# Side-chain replacements in a nanobody directed at MnmG

The target was the tRNA-5-carboxymethylaminomethyl-2-thiouridine(34) synthesis protein MnmG from Gammaproteobacteria, possibly a single domain of it.

Target sequence: MQAKYHGYIERQQEEIERQQRNEHKHLPADLNYQQVRGLSAEVCEKLAATRPETIGQAARIPGMTPAAVSLLLVYLKKAGQARQSA

Starting nanobody, numbered sequentially along the chain: QVQLVETGGGLVQPGGSLRLSCAASGFDFSRASAGWARQVPGKGLEWVSYILFDGFISYQDSVKGRFTISRDNAKSTVYLQMNSLKPEDTAVYYCATILVDEDTLVVSESWGQGTQVTVSS

The two are predicted to dock like this:
Amino acid sequence: MQAKYHGYIERQQEEIERQQRNEHKHLPADLNYQQVRGLSAEVCEKLAATRPETIGQAARIPGMTPAAVSLLLVYLKKAGQARQSA
Amino acid sequence: QVQLVETGGGLVQPGGSLRLSCAASGFDFSRASAGWARQVPGKGLEWVSYILFDGFISYQDSVKGRFTISRDNAKSTVYLQMNSLKPEDTAVYYCATILVDEDTLVVSESWGQGTQVTVSS
Repeated sequence: MQAKYHGYIERQQEEIERQQRNEHKHLPADLNYQQVRGLSAEVCEKLAATRPETIGQAARIPGMTPAAVSLLLVYLKKAGQARQSA
Repeated sequence: QVQLVETGGGLVQPGGSLRLSCAASGFDFSRASAGWARQVPGKGLEWVSYILFDGFISYQDSVKGRFTISRDNAKSTVYLQMNSLKPEDTAVYYCATILVDEDTLVVSESWGQGTQVTVSS
């Protein structure tokens, strides 16, 4: 009984910590949003005007979509892999 | 042959709960972002909540604290637990998945047929 309850608490804590890490994923200040080819012109304009520091900030911009945020994440992952391989 | 099948909609009283499920097939669900959008009568489509492939979760302000999104990659399923339902939550709820090709950055969006949620006395 108590072990099952304890495991539930630990699982909730891990989920909170994962969400906090994802929320604070960094967006480079010099990111050229026009290089993220899948983004619409409207999304690019909102990102360039707002200059969010993190993925969480970007996701909260009015009109931002899961497709746009997914694109940003993949672009940043690809850019990180290219630098690691260099 | 991508398929998204929503279930769990229905009629419920204010304050009630519903759990929506969306079973995906025809692609590698674990690599996709998934979420729920809703069509409120007389309004456009709006995102309610989504969970990205890396685990990032977003909620529309009006549902925070009441709705919980989750996913089970082993079952290729995304869920929306809706608690403390209000009449303004009445809508057709659509499941969607987003897959981004890492090489080309081409985005593939897939949508279900929708499930009706009605919150009324």

All structures and binding effects were computed predictions, not laboratory measurements.

## 1. Ile57Thr

With Ile57Thr engineered into the binder, the target was predicted to find it an essentially unchanged partner. In CDR2, isoleucine had only grazed target Gln19, whereas threonine formed a hydrogen bond to it. Such a bond may do little more than replace bonds to water. The starting design remained the current lead.

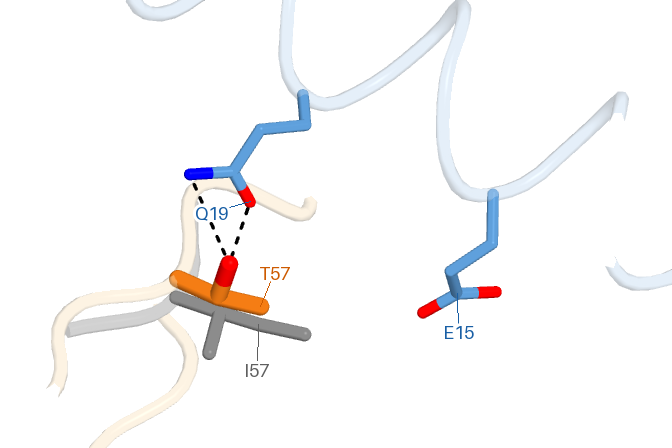
Ile57Thr beside target Glu15 and Gln19, with the old side chain in gray, the new one in orange and target residues in blue. These views use one predicted model apiece and draw its polar contacts as dashes; the description keeps to bonds found in a majority of the models.

## 2. Tyr50Trp

Predicted binding after Tyr50Trp was on par with that of the current lead. Tyr50 of CDR2 lay against target Pro66, as aromatic rings often do with proline. The larger indole kept this contact and also reached target Thr65, without evident benefit. Tyrosine was retained.

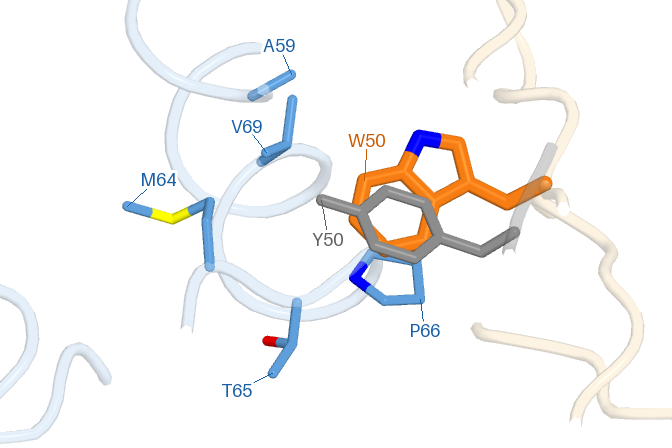
Tyr50Trp with target Met64, Thr65, Pro66 and Val69.

## 3. Tyr50Gln/Val100Phe

For Tyr50Gln/Val100Phe, computed binding went down sharply, and no reliable complex emerged. Glutamine removed the ring facing target Pro66. Phenylalanine added bulk in CDR3, where valine had fitted against target Ser70, Leu71 and Val74. Either replacement could have been responsible, and neither was kept.

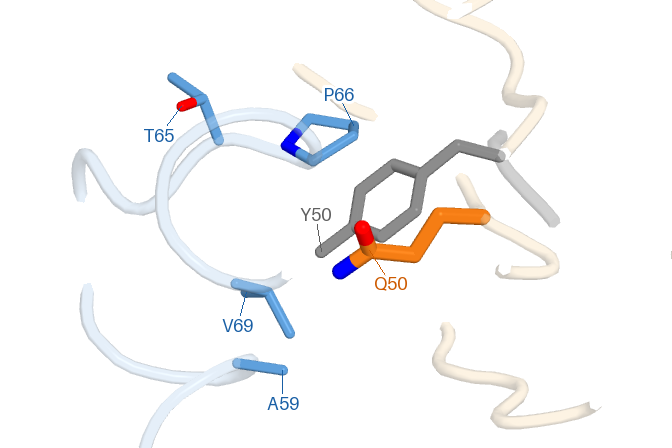
Tyr50Gln with target Ala59, Thr65, Pro66 and Val69.

## 4. Tyr50Gly

The Tyr50Gly variant was expected to bind more weakly than the current lead. Glycine had no side chain to cover target Pro66. New contacts from framework Trp47 to target Thr65 and from binder Asp54 to target Leu73 apparently did not compensate. Together with the tolerance of tryptophan, this suggested that a ring was useful here, and tyrosine stayed.

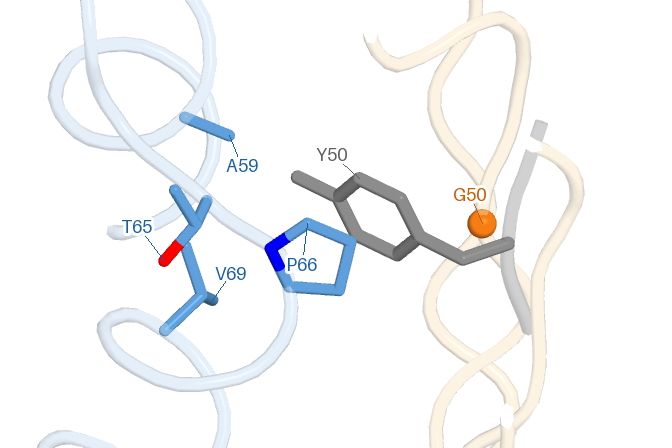
Tyr50Gly with target Ala59, Thr65, Pro66 and Val69.

## 5. Asp54Asn/Ile98Gln

Following Asp54Asn/Ile98Gln, predicted affinity increased over that of the current lead. In CDR2, Asn54 preserved a backbone hydrogen bond to target Asn22 but gave up aspartate's salt bridge with target Lys25. In CDR3, Gln98 rested on target Pro66 and Ala67, as isoleucine had. The contacts did not explain the gain, and neither replacement could be credited alone. This variant became the current lead.

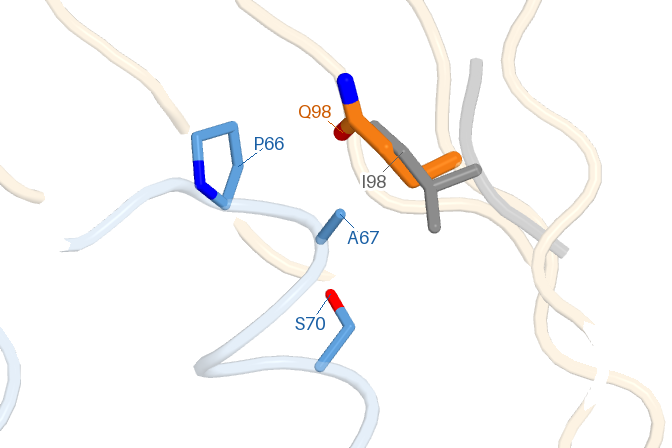
Ile98Gln with target Pro66, Ala67 and Ser70.

## 6. Ile57Asn/Asp103Ile

Carrying Ile57Asn/Asp103Ile, the binder was predicted to be greatly impaired in binding. Ile57 had leaned on target Gln19 in the current lead, but asparagine scarcely reached it. In CDR3, Ile103 lost the backbone hydrogen bond to target Lys78 and removed a negative charge near that lysine.

Binder Gln98 gained a hydrogen bond to the backbone of target Ala67, but packing on target Ser70 and Leu73 diminished, suggesting a wider disturbance. The pair was discarded.

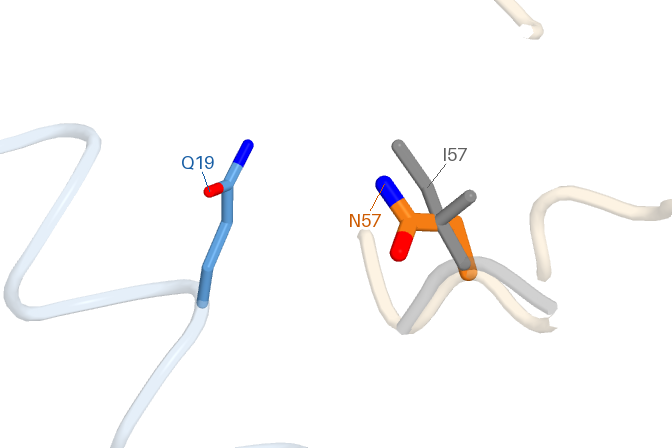
Ile57Asn beside target Gln19.

## 7. Tyr50Phe/Thr104Trp

With Tyr50Phe/Thr104Trp introduced, the target was predicted to find the binder a far looser partner. No dependable binding geometry was obtained. Phenylalanine retained a ring for target Pro66 but lacked the hydroxyl, while tryptophan greatly enlarged a CDR3 residue that had just brushed target Arg37. Crowding was plausible, although the effects were not separated. The current lead stood.

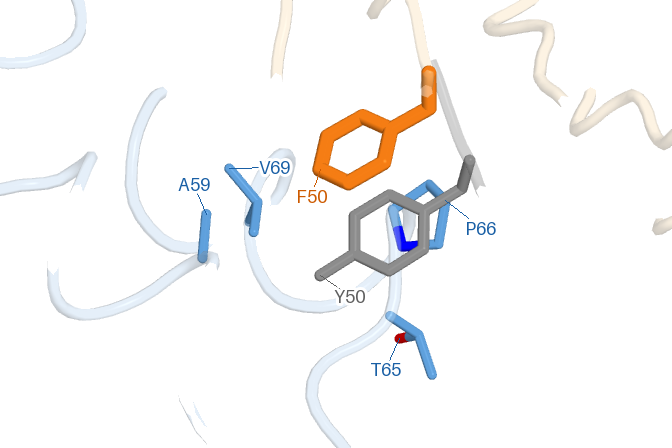
Tyr50Phe with target Ala59, Thr65, Pro66 and Val69.

## 8. Ser33Asp/Gly55Ser

Modelled binding after Ser33Asp/Gly55Ser was much worse than that of the current lead, and the complex could not be placed with confidence. Ser33 of CDR1 had hydrogen-bonded to target Ser70, while Gly55 of CDR2 lay lightly against target Arg18, Gln19 and Asn22. Aspartate may have buried a charge, or serine may have strained a turn suited to glycine. Both were rejected.

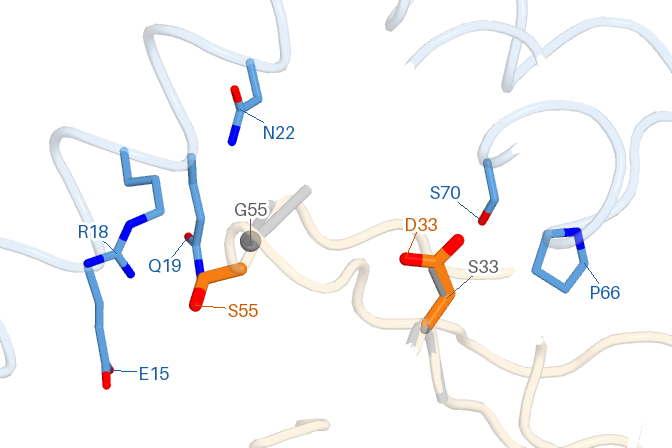
Ser33Asp/Gly55Ser laid onto the earlier design's pose, with target Arg18, Gln19, Asn22 and Ser70.

## 9. Ser58Leu

For Ser58Leu, predicted binding went up. Serine at this CDR2 position had made no lasting contact, whereas leucine reached target Pro66 and Val69. Burial of this nonpolar patch probably supplied the gain.

The neighbors also adjusted. Binder Phe56 picked up target Gln19 and Val69 while leaving Gly56, and binder Gln98 bonded to the backbone of target Ala67. Binder Leu52 left target Leu73, and binder Asn54 lost its backbone bond to target Asn22. Leu58 joined the current lead.

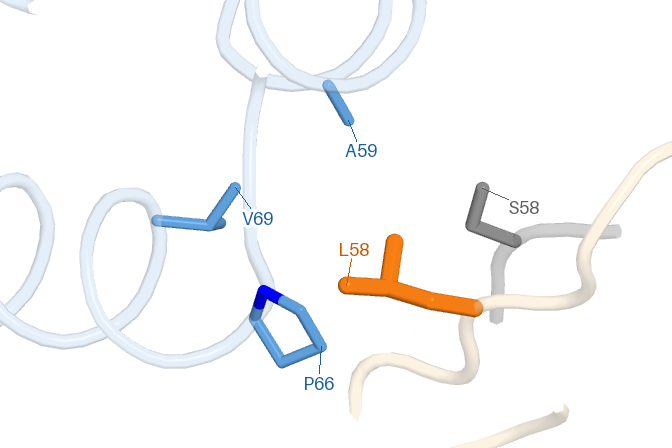
Ser58Leu with target Ala59, Pro66 and Val69.

## 10. Leu52Arg/Val107Pro

The Leu52Arg/Val107Pro variant was expected to bind far more weakly than the current lead, and it gave no credible pose. Leu52 of CDR2 had covered target Pro66 and Val69, and Val107 of CDR3 had met target Leu71. Arginine brought charge to a nonpolar patch, while proline restricted the backbone. Either could have been disruptive, and neither was adopted.

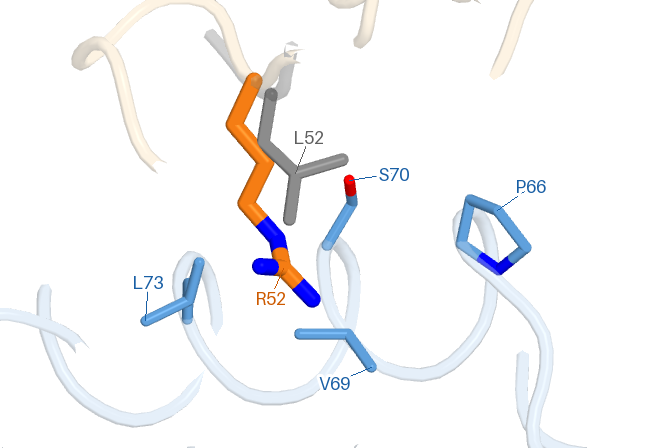
Leu52Arg laid onto the earlier design's pose, with target Pro66, Val69, Ser70 and Leu73.

## 11. Gln98Val

Following Gln98Val, computed affinity decreased relative to the current lead. Valine still touched target Ala67 but could not reproduce glutamine's hydrogen bond to its backbone. Binder Phe56 also shifted from target Gln19 and Val69 toward Gly56 and Ala59. A longer, polar side chain seemed better suited to position 98, and glutamine was kept.

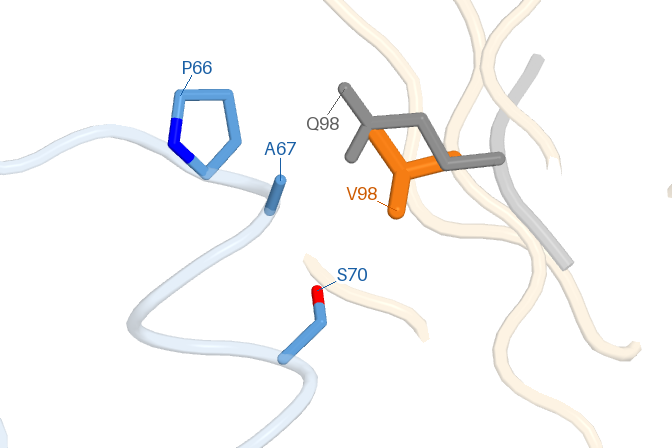
Gln98Val with target Pro66, Ala67 and Ser70.

## 12. Leu99Ile/Leu105Gly

Carrying Leu99Ile/Leu105Gly, the binder was predicted to bind better than the current lead. Both sites lay in CDR3. Position 99 made no persistent target contact with either side chain. Leu105 had pressed against target Arg37, Leu71 and Val74, whereas glycine only skimmed Arg37, Gly38 and Leu71.

Binder Val107 gained contact with target Ala67, while binder Gln98 lost its hydrogen bond there, so that bond appeared dispensable. The loop may have settled more comfortably, though neither replacement was tested alone. Both entered the current lead.

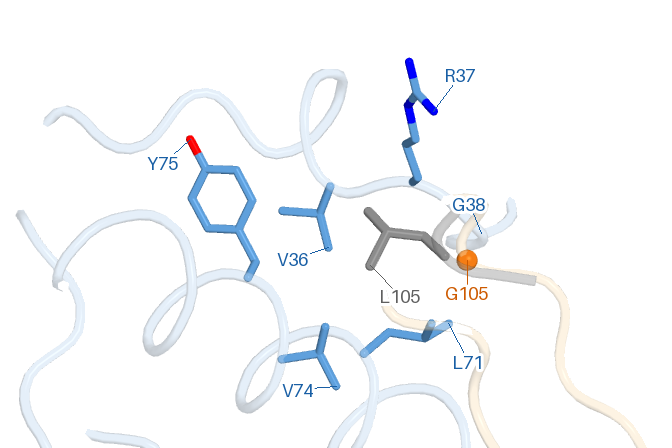
Leu105Gly with target Arg37, Gly38, Leu71 and Val74.

## 13. Tyr50Trp/Leu52Val

With Tyr50Trp/Leu52Val built in, the target was predicted to find the binder a much looser partner. Trp50 still covered target Pro66, but the shorter Val52 met target Ser70 and Leu73 instead of Pro66 and Val69. Despite new CDR3 contacts elsewhere, binder Asp103 lost its bonds to target Arg37 and Lys78. Tryptophan had been tolerated in the starting design, so valine or the combination was the likelier cause. Neither was retained.

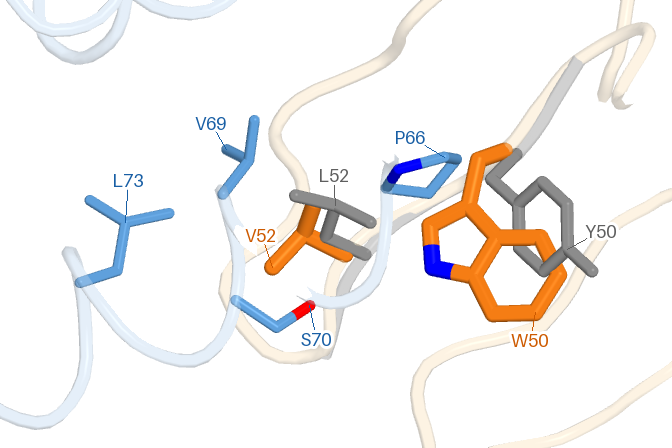
Tyr50Trp/Leu52Val with target Pro66, Val69, Ser70 and Leu73.

## 14. Ser33Thr/Val100Ala

Predicted binding after Ser33Thr/Val100Ala was far worse than that of the current lead. Thr33 hydrogen-bonded to target Ser70, which serine now barely reached. Ala100 touched target Ser70, Leu71 and Val74, whereas valine had packed only on Val74.

These local gains accompanied losses elsewhere. Binder Trp47 lost its hydrogen bond to the backbone of target Met64, binder Asn54 lost its bond to target Asn22, and binder Lys64 approached the like-charged target Arg60. The binder had probably shifted unfavorably, and the variant was set aside.

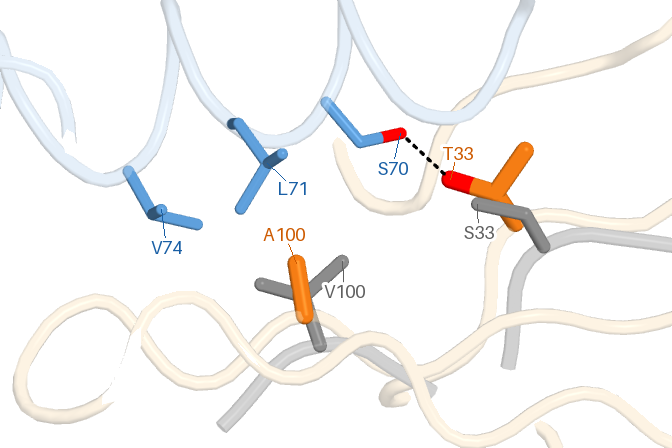
Ser33Thr/Val100Ala with target Ser70, Leu71 and Val74.

## 15. Asn54Asp/Gly105Leu

For Asn54Asp/Gly105Leu, which restored two starting residues, modelled binding went down steeply. Asp54 bonded to target Asn22 through the backbone, replacing asparagine's hydrogen bond. Leu105 extended toward target Val74 and Tyr75 but made only glancing contacts. Binder Trp47 again lost its bond to target Met64, and binder Phe56 left target Gln19 and Val69. The added bulk or charge may have unseated the binder, and the current lead was unchanged.

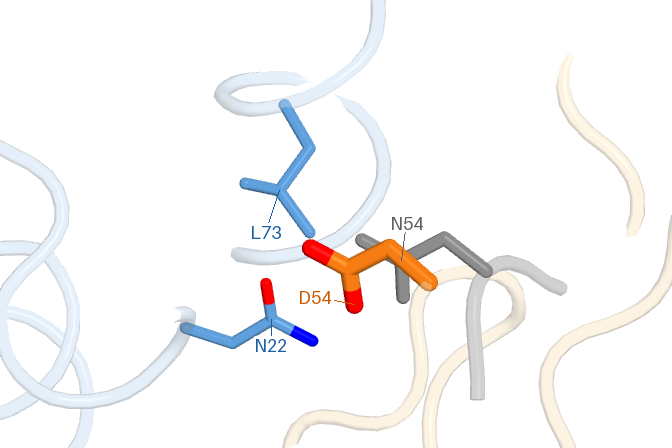
Asn54Asp with target Asn22 and Leu73.

## 16. Asn54Asp/Gln98Ile

The Asn54Asp/Gln98Ile variant was expected to bind much more weakly than the current lead. Asp54 made backbone hydrogen bonds to target Arg18 and Asn22 and touched Leu73, while Ile98 added target Pro66 to the Ala67 contact. However, binder Trp47, Leu52 and Val107 lost their contacts with target Met64, Pro66 and Ala67, respectively. The reversal supported keeping Asn54 and Gln98 as a pair, without separating their contributions.

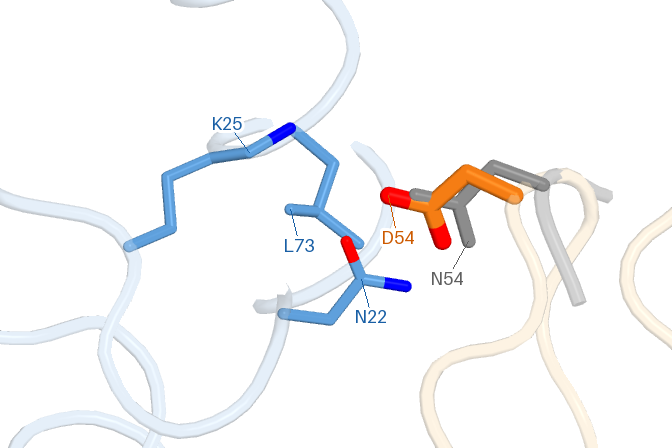
Asn54Asp with target Asn22, Lys25 and Leu73.

## 17. Val107Phe

Following Val107Phe, predicted affinity decreased greatly. Valine had bridged target Ala67 and Leu71, whereas phenylalanine kept only Ala67. The backbone hydrogen bond to target Arg37 passed from binder Asp103 to Thr104, and binder Trp47 lost its bond to target Met64. The ring was probably too large for this site, so valine stayed.

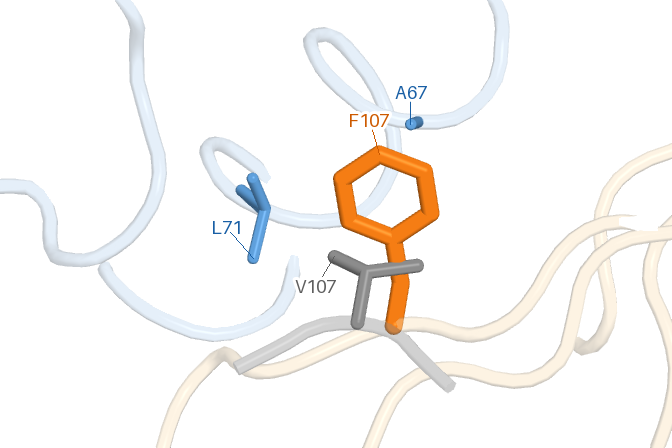
Val107Phe with target Ala67 and Leu71.

## The resulting design and the target's preferences

The best design was variant 12, carrying Asp54Asn/Ser58Leu/Ile98Gln/Leu99Ile/Leu105Gly. It was predicted to bind far better than the starting nanobody, through a confidently modelled interface.

Final sequence: QVQLVETGGGLVQPGGSLRLSCAASGFDFSRASAGWARQVPGKGLEWVSYILFNGFILYQDSVKGRFTISRDNAKSTVYLQMNSLKPEDTAVYYCATQIVDEDTGVVSESWGQGTQVTVSS

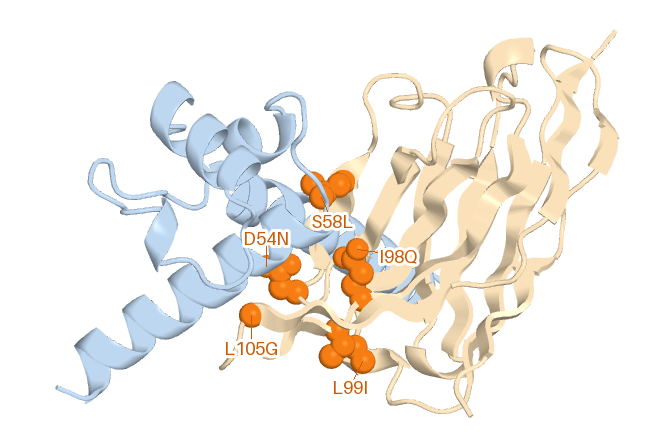
The final complex, with the target in pale blue, the binder in pale orange and side chains differing from the start as orange spheres.

The predictions favored nonpolar coverage of the target helix running from Pro66 to Val74. Around target Pro66 and Val69, this meant a ring at binder position 50, leucines at 52 and 58, and framework Trp47, which also bonded to the backbone of target Met64. Binder Phe53 covered target Ser70, Leu73 and Val74, while binder Phe56 linked target Val69 with Gln19, Asn22 and Glu23. Compact valines at binder positions 100 and 107 met target Val74 and the Ala67–Leu71 surface, respectively.

Among polar residues, the predictions favored binder Asn54 beside target Asn22, together with binder Gln98 beside target Ala67. Binder Glu102 and Asp103 supplied acidic partners for target Lys77 and Lys78. Glycine at binder position 105 was favored in combination with Ile99.

The predictions argued against glycine at binder position 50, valine at 98 and phenylalanine at 107. Charge at 33 or 52 and extra bulk at 100 or 104 were also suspect, although tested only in pairs. Added local contacts often brought no predicted benefit, particularly when established contacts elsewhere were lost.